# Reading an antibody interface on a Roadblock/LAMTOR2 domain

An arginine projects from a helix of our target, a Roadblock/LAMTOR2 domain-containing protein from Rhodobacterales, and both chains of an antibody Fv gather around it. Nearby lie acidic side chains and a hydrophobic stretch of strand. Every structure and outcome here reflects a computational prediction of the interface, and none comes from an experiment.

Target sequence: MVVDELNTLRDSVSGCQMVAFADLSAHMILVTDSKTSHPREVLDDLCDEAATLLGRRGVPALGETPSNTAVWATQASLRVFLRAPGEPNDVLCCVCAPNVNVGRLVAKASACLDRISNG

Starting Fv: VH: EVQLVESGGGLVQPGGSLRLSCAASGYTFSNYAIHWVRQAPGKGLEWVARVDPEDGSTSYNQKFKGRFTLSVDNSKNTAYLQMNSLRAEDTAVYYCAREPMAWWGQGTLVTVSS VL: DIQMTQSPSSLSASVGDRVTITCRSSQSLEKLRGIYALHWYQQKPGKAPKLLIYTASNLESGVPSRFSGSGSGTDFTLTISSLQPEDFATYFCSQALSDSTTFGQGTKVEIK

Predicted starting complex, target first:
């Protein structure tokens, strides 16, 4: 189950608070980890952020070519967005505390996305 | 707060035309597709069409192709449903809804009667 | 076109009853492994539909936990574990696998 993969990812990285999977073509978070229910506004905002940072269908969001990974860090949070290889509208979203190790998070998130995409 | 407000409904004779409006607020209009869904009195929900404001692309329930046309005006955050060649069976409440379809307007009544 | 068939068309039940409504699609609604583009709506007279369950099993925020969704492939179920007075309404399933949407014909839940 995709939810089980999201739960495992969230629990495997200390400080990871929320993991979600988006379909950018439907403008929707399809599923989140099972920890708590999230308001629709929060889910929509997360989907908006993913689309803005990664760019949709070859449209650069940050003035660069579209990429498969975006990292956004502030004093309040660390956010990582990974586009599925070969599925340009499928995006894994991670929302974490600001001190989480980015490299470890991206590695584990990438492995999670591969399991979700290849199953 | 996401809000959708339909307008333009009313009484029209068979063969007539109406244009419905769906005024959207509380979010970035171009980021989300708008659907039109109708409900005849005492009946179920029937999907009419979808428009994506980002590029203006549309999808229609084949039942209505050729009679109904969707468009958007991004400067006004508004989607339009142009309905032509109206028939008595088009009498319904017409709702607009935003993707994800958690956000619906209040509906506007269209009555097609002699 | 994906056809959506709900069962039953109507039912009568008492407060406290467990209610089960089924929805069947003419083809698989799997969008991604284990994720189905199947949604459930509640509609009260004179009101717009309200989203209850998205992607077959995820409860929309603010919806009571007595509502649950299950199913896979082509067969889906909405369950109300203990019916409350405010749950007397019409329930619709929908598919959103692609740009189009199809609704089931609806299930009216009435007080007995």
């Amino acid at each position: 189950m995709v939810v089980d993969e999201l739960n495992t990812l969230r629990d495997s990285v200390s400080g990871c608070q929320m993991v979600a999977f988006a379909d950018l073509s439907a403008h929707m978070i399809l599923v989140t980890d099972s920890k708590t229910s999230h308001p629709r506004e929060v889910l929509d905002d997360l989907c908006d952020e993913a689309a803005t940072l990664l760019g949709r269908r070859g449209v650069p969001a940050l003035g660069e070519t579209p990429s498969n990974t975006a990292v956004w860090a502030t004093q309040a949070s660390l956010r990582v967005f990974l586009r599925a290889p070969g599925e340009p509208n499928d995006v894994l979203c991670c929302v974490c505390a600001p001190n989480v190790n980015v490299g470890r998070l991206v590695a584990k998130a990438s492995a999670c996305l591969d399991r979700i995409s290849n199953g | 707060e996401v809000q959708l407000v339909e307008s333009g409904g009313g009484l029209v004779q068979p063969g007539g035309s109406l244009r419905l409006s769906c005024a959207a607020s509380g979010y970035t209009f171009s980021n989300y597709a708008i659907h039109w869904v109708r409900q005849a009195p005492g009946k179920g929900l029937e999907w009419v069409a979808r428009v994506d404001p980002e590029d203006g692309s549309t999808s229609y329930n084949q039942k209505f192709k050729g009679r109904f046309t969707l468009s958007v005006d991004n400067s006004k955050n508004t989607a339009y449903l142009q309905m032509n060649s109206l028939r008595a069976e088009d009498t319904a409440v017409y709702y607009c809804a935003r993707e994800p379809m958690a956000w619906w307007g209040q509906g506007t009544l269209v009555t097609v009667s002699s | 076109d994906i056809q959506m068939t709900q069962s039953p068309s109507s039912l009568s039940a008492s407060v406290g009853d467990r209610v089960t409504i089924t929805c069947r699609s003419s083809q698989s609604l799997e969008k991604l492994r284990g994720i189905y583009a199947l949604h459930w709506y509640q509609q009260k007279p004179g009101k717009a539909p309200k989203l209850l369950i998205y992607t077959a099993s995820n409860l929309e925020s603010g919806v009571p936990s007595r509502f649950s969704g299950s199913g896979s492939g082509t067969d889906f179920t909405l369950t109300i574990s203990s019916l409350q007075p405010e749950d007397f309404a019409t329930y619709f399933c929908s598919q959103a696998l692609s740009d189009s949407t199809t609704f089931g014909q609806g299930t009216k839940v009435e007080i007995k």

The arginine is Arg40. Antibody residues carry HC or LC, for heavy or light chain, and residues without a prefix belong to the target. Numbering runs sequentially along each chain. Each mutant is built on, and compared with, the best design so far, which we call the incumbent.

## The light chain at Leu30 and Arg40

LC T55W, in CDR-L2, is expected to reduce affinity. The threonine touches Leu30 and hydrogen-bonds to its backbone. Tryptophan spreads over Ala26, Met28 and Leu30 but gives up that bond, and the salt bridge from HC Arg98 to Asp44 also disappears. The bulky ring may shift the whole Fv, so we keep threonine.

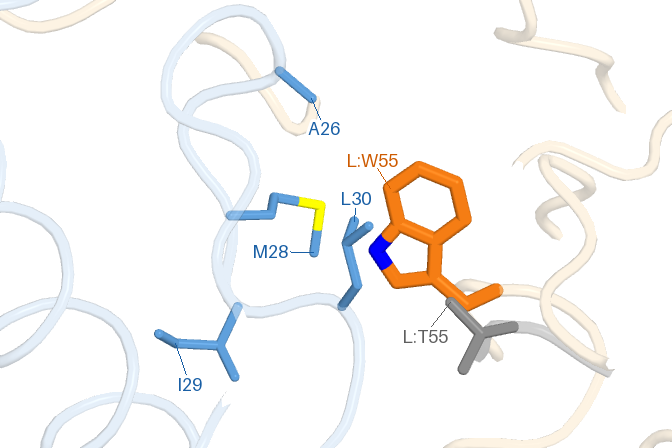
LC T55W beside Ala26, Met28 and Leu30, with the old side chain gray, the new one orange and target residues blue. Only one of the repeated predictions is pictured each time, with dashes for its possible hydrogen bonds; some don't hold up in repeat predictions, and the text doesn't count them.

With LC A37M, in CDR-L1, computed binding goes up. Alanine makes no lasting contact, whereas methionine reaches Leu30, plausibly filling a hydrophobic gap. In the same loop, LC Lys31 gains a salt bridge to Asp90 and LC Arg33 a backbone hydrogen bond with Val2. This mutant becomes the incumbent.

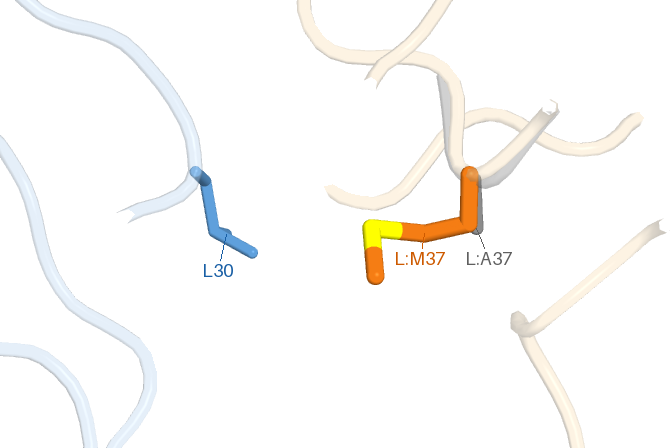
LC A37M beside Leu30.

LC E60Q, in CDR-L2, is expected to reduce affinity sharply. Glutamine lies against Arg40 as glutamate does, but without the charge it cannot form the salt bridge. Several heavy-chain contacts go too. Since the side chains are so alike in shape, charge is the likely cause, and glutamate stays.

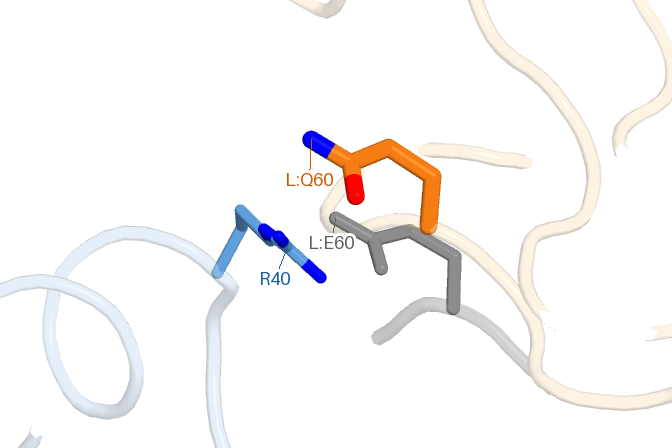
LC E60Q beside Arg40.

## Around His27, Asp44 and Phe21

Computed binding goes up for HC Y32W/LC L32K. In CDR-H1, tryptophan trades the tyrosine's hydrogen bond to the Asp44 backbone for broad contact across His27, Asp44 and Asp48. In CDR-L1, lysine preserves the leucine's contact with Phe21 and adds salt bridges to Glu87 and Asp90. Its greasy stem and charged tip seem suited to this border between hydrophobic and acidic surface. We cannot divide the credit, and both mutations enter the incumbent.

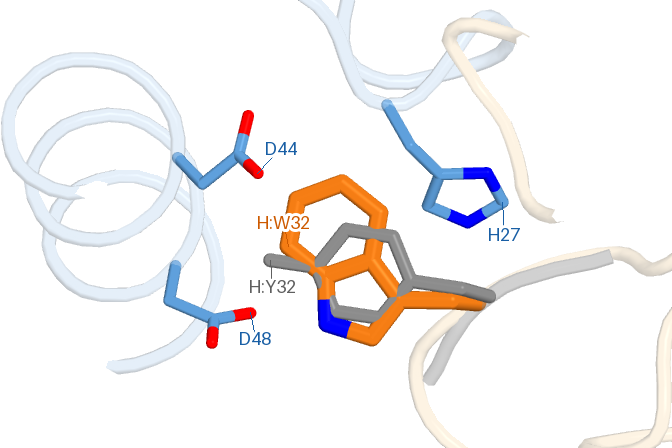
HC Y32W beside His27, Asp44 and Asp48.

For HC N31Y/P100T, computed binding goes down steeply. Tyrosine retains the asparagine's backbone hydrogen bonds to His27 and Arg56, adds contact with His27 and Asp48, and hydrogen-bonds to Thr52. In CDR-H3, threonine keeps the proline's contact with Met28 but loses Arg40, while HC Glu99 lets go of His27. Either mutation could be responsible, and neither is kept.

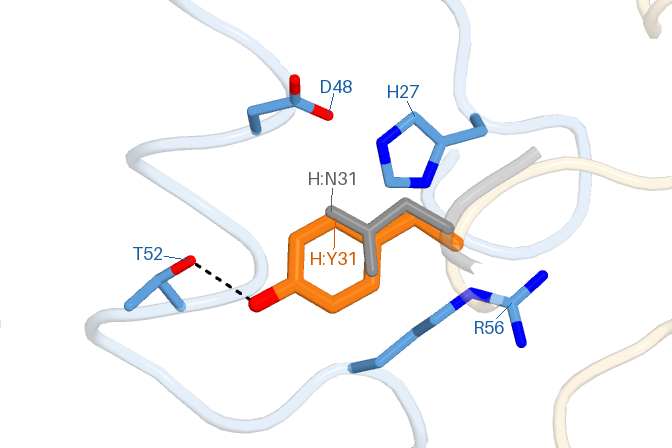
HC N31Y beside His27, Asp48, Thr52 and Arg56.

HC R98T/LC I35L is also expected to reduce affinity greatly. Threonine in CDR-H3 cannot replace the arginine's salt bridge to Asp44. In CDR-L1, isoleucine nestles among Val2, Phe21, Leu30 and Val31, and the differently branched leucine misses Val2. Both losses may matter, and the incumbent stands.

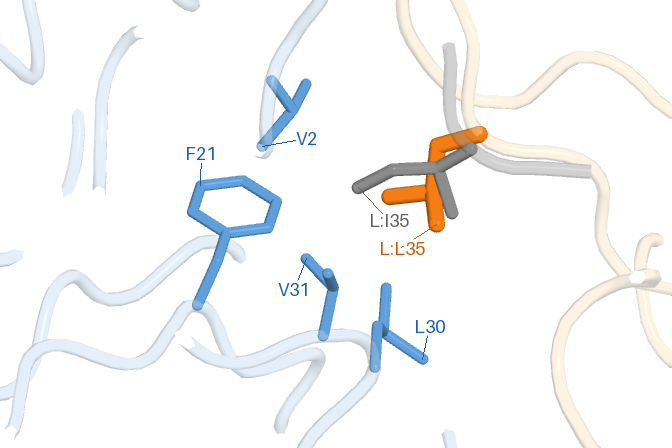
LC I35L beside Val2, Phe21, Leu30 and Val31.

## The heavy-chain loops and the Val2 patch

HC P100F leaves computed binding about the same. Phenylalanine rests against Met28 and Arg40 just as proline does, so the position apparently has room for a larger nonpolar ring. Elsewhere, a hydrogen bond to Asp48 appears while a few other contacts fade. With no clear gain, proline remains.

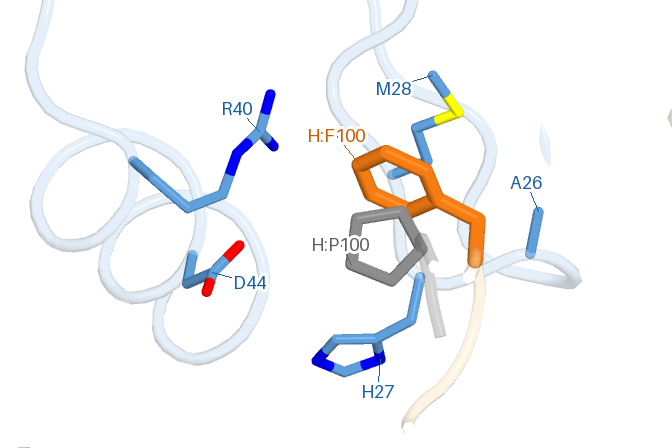
HC P100F beside Met28, Arg40 and Asp44.

Computed binding goes down with HC S30Y/LC I35M. The CDR-H1 serine only grazes Arg56, and tyrosine finds no stable partner. Methionine reaches the same residues as isoleucine, but nearby LC Arg33 loses its hold on Met1 and Val2. The mutated residues' own contacts do little to explain the decline, and the pair is dropped.

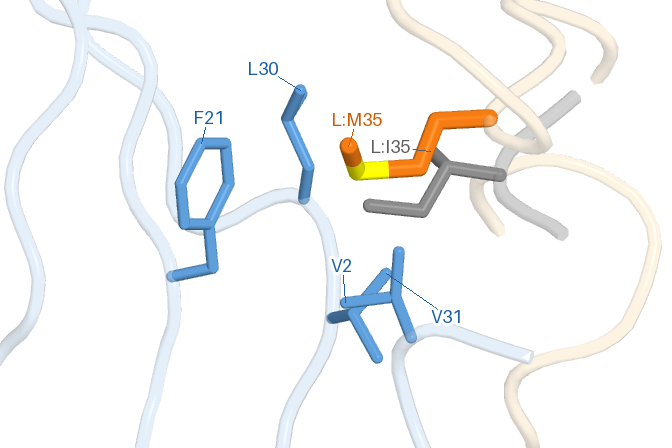
LC I35M beside Val2, Phe21, Leu30 and Val31.

HC R98V is expected to reduce affinity. Short, uncharged valine loses the Asp44 salt bridge, as threonine does, and HC Glu99 loses its hydrogen bond to His27. This mutant isolates the position and suggests that the arginine contributes in its own right, so it stays.

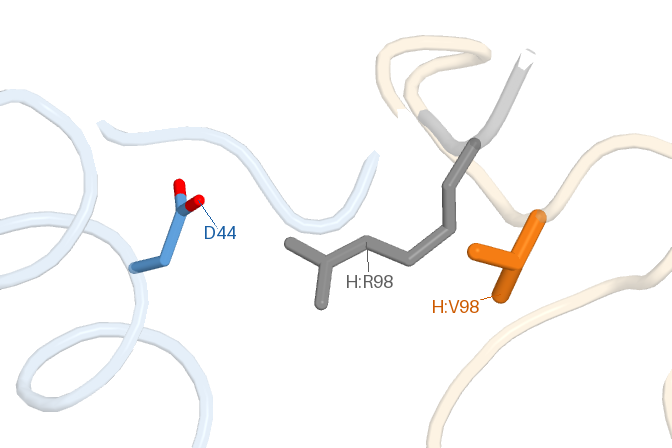
HC R98V beside Asp44.

With HC E54D, in CDR-H2, predicted affinity is essentially unchanged. The shorter aspartate gives up some side-chain contact with Arg56 but still forms salt bridges to Arg56 and Arg57. These arginines seem to accept an acid of either length. The incumbent keeps glutamate.

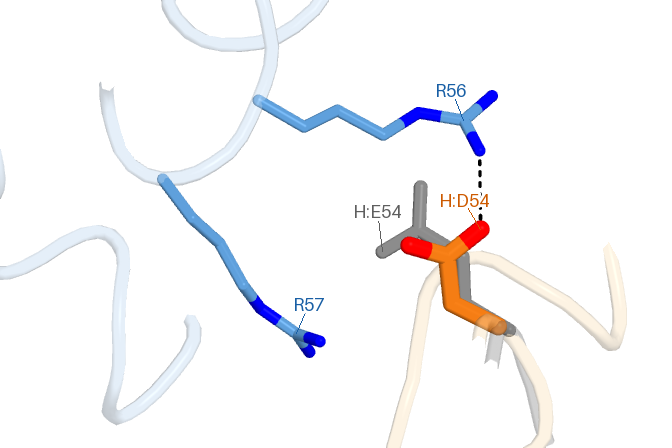
HC E54D beside Arg56 and Arg57.

## The light-chain loops and their charged neighbours

LC K31R, in CDR-L1, is expected to enhance affinity. In the incumbent, lysine touches Asp23 and Leu30 but forms a salt bridge only to Asp23. Arginine gives up that packing and bridges both Asp23 and Asp90, probably because its broad guanidinium group can serve neighbouring carboxylates at once. HC Pro100 also gains contact with Asp44. We carry this mutation forward.

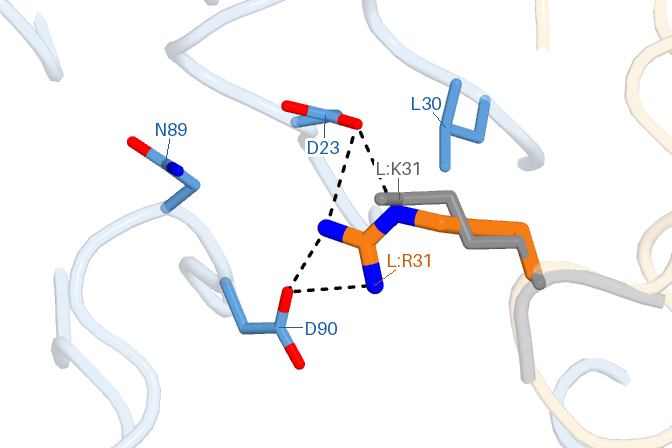
LC K31R beside Asp23, Leu30 and Asp90.

Computed binding goes down a long way for LC I35H/E60L. Histidine brings a polar ring into the hydrophobic patch and loses Phe21. Leucine still touches Arg40 but forfeits the salt bridge, echoing the glutamine mutant. Their separate costs are unknown, and neither is retained.

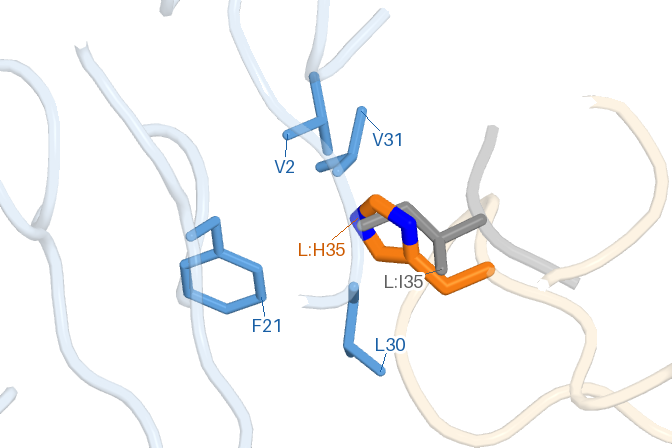
LC I35H beside Val2, Phe21, Leu30 and Val31.

LC E60Y/S61G is likewise expected to reduce affinity by a wide margin. Tyrosine lies along Arg40 and hydrogen-bonds to it, while glycine loses the serine's contact with Pro39. HC Pro100 also slips away from Arg40 and Asp44. A neutral hydrogen bond appears a poor substitute for the salt bridge, although glycine may share the blame. The incumbent holds.

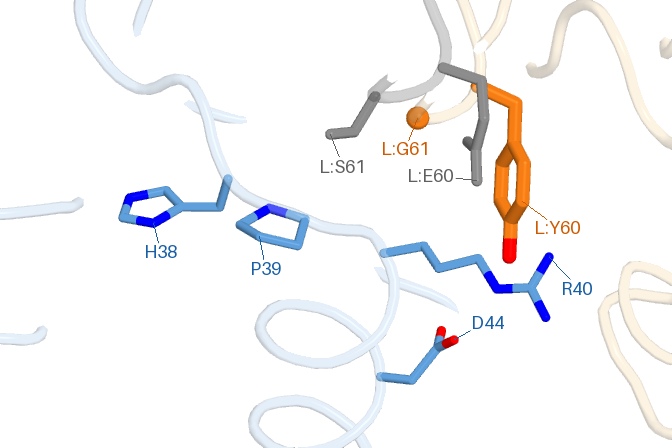
LC E60Y/S61G beside Pro39, Arg40 and Asp44.

With LC I35Y, computed binding goes down sharply. Tyrosine keeps Val2 and Val31 but loses Phe21 and Leu30, and heavy-chain hydrogen bonds to Ser25 and His27 vanish. A large, flat ring probably cannot settle where the compact isoleucine fits, so isoleucine stays.

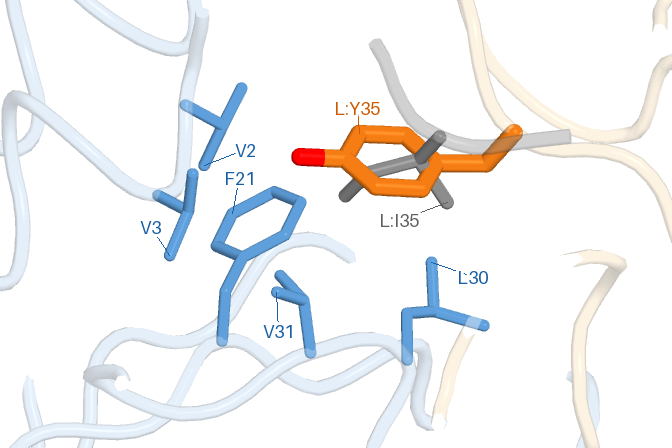
LC I35Y beside Val2, Phe21, Leu30 and Val31.

HC E54Q/LC T55K is expected to reduce affinity severely. Glutamine still touches Arg56 but exchanges the salt bridge for a hydrogen bond to its backbone. Lysine preserves the threonine's contacts with Leu30 and adds Met28 and the Ile29 backbone, yet CDR-H3 loses contacts along the Arg40 helix. The missing negative charge, the longer side chain or both may be at fault, and the pair is rejected.

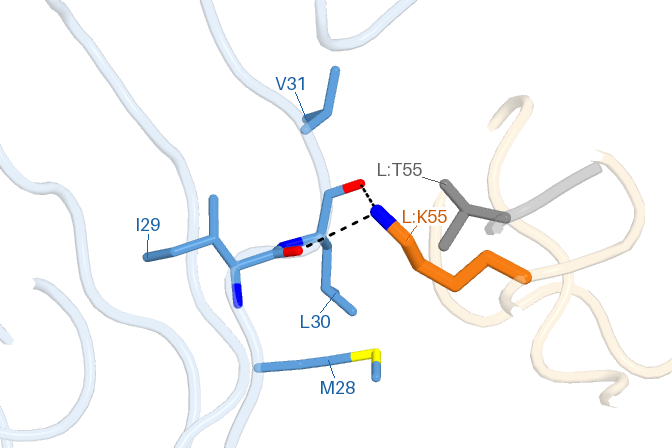
LC T55K beside Met28, Ile29 and Leu30.

## The assembled interface

The best design overall combines HC Y32W with LC K31R/L32K/A37M. Its computed binding is far better than that of the starting Fv, and its interface is predicted with confidence.

Final Fv: VH: EVQLVESGGGLVQPGGSLRLSCAASGYTFSNWAIHWVRQAPGKGLEWVARVDPEDGSTSYNQKFKGRFTLSVDNSKNTAYLQMNSLRAEDTAVYYCAREPMAWWGQGTLVTVSS VL: DIQMTQSPSSLSASVGDRVTITCRSSQSLERKRGIYMLHWYQQKPGKAPKLLIYTASNLESGVPSRFSGSGSGTDFTLTISSLQPEDFATYFCSQALSDSTTFGQGTKVEIK

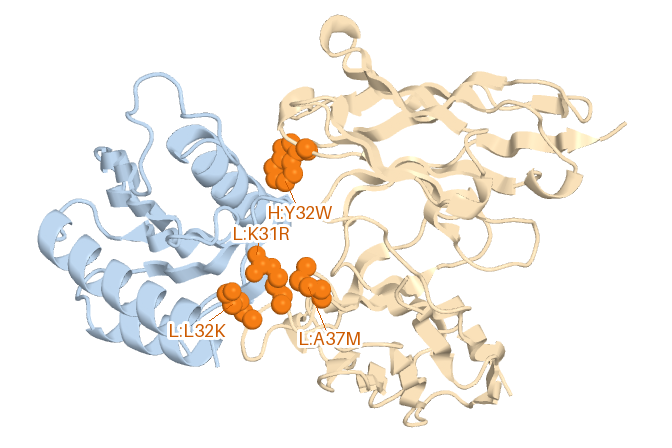
The whole final complex, with the target pale blue, the Fv pale orange and side chains that differ from the start as orange spheres.

## What this target wants

The predictions favor matched charges. On the helix, Arg40 calls for glutamate at LC 60 and Asp44 for arginine at HC 98. The acidic cluster of Asp23, Glu87 and Asp90 suits arginine at LC 31 and lysine at LC 32, while Arg56 accepts either acid at HC 54.

Between the charges, they favor well-fitted nonpolar side chains: isoleucine at LC 35 against Val2, Phe21, Leu30 and Val31, methionine at LC 37 against Leu30, and proline or phenylalanine at HC 100 against Met28 and Arg40. Tryptophan at HC 32 covers His27, Asp44 and Asp48, though its benefit is seen only together with LC Lys32. A small threonine at LC 55 suits the Leu30 backbone.

The changes to avoid are neutralizing the partners of Arg40 and Asp44 and placing bulky rings at LC 35 or LC 55. Extra contacts at one position can come with losses across the interface, so judge each mutation by the whole predicted complex.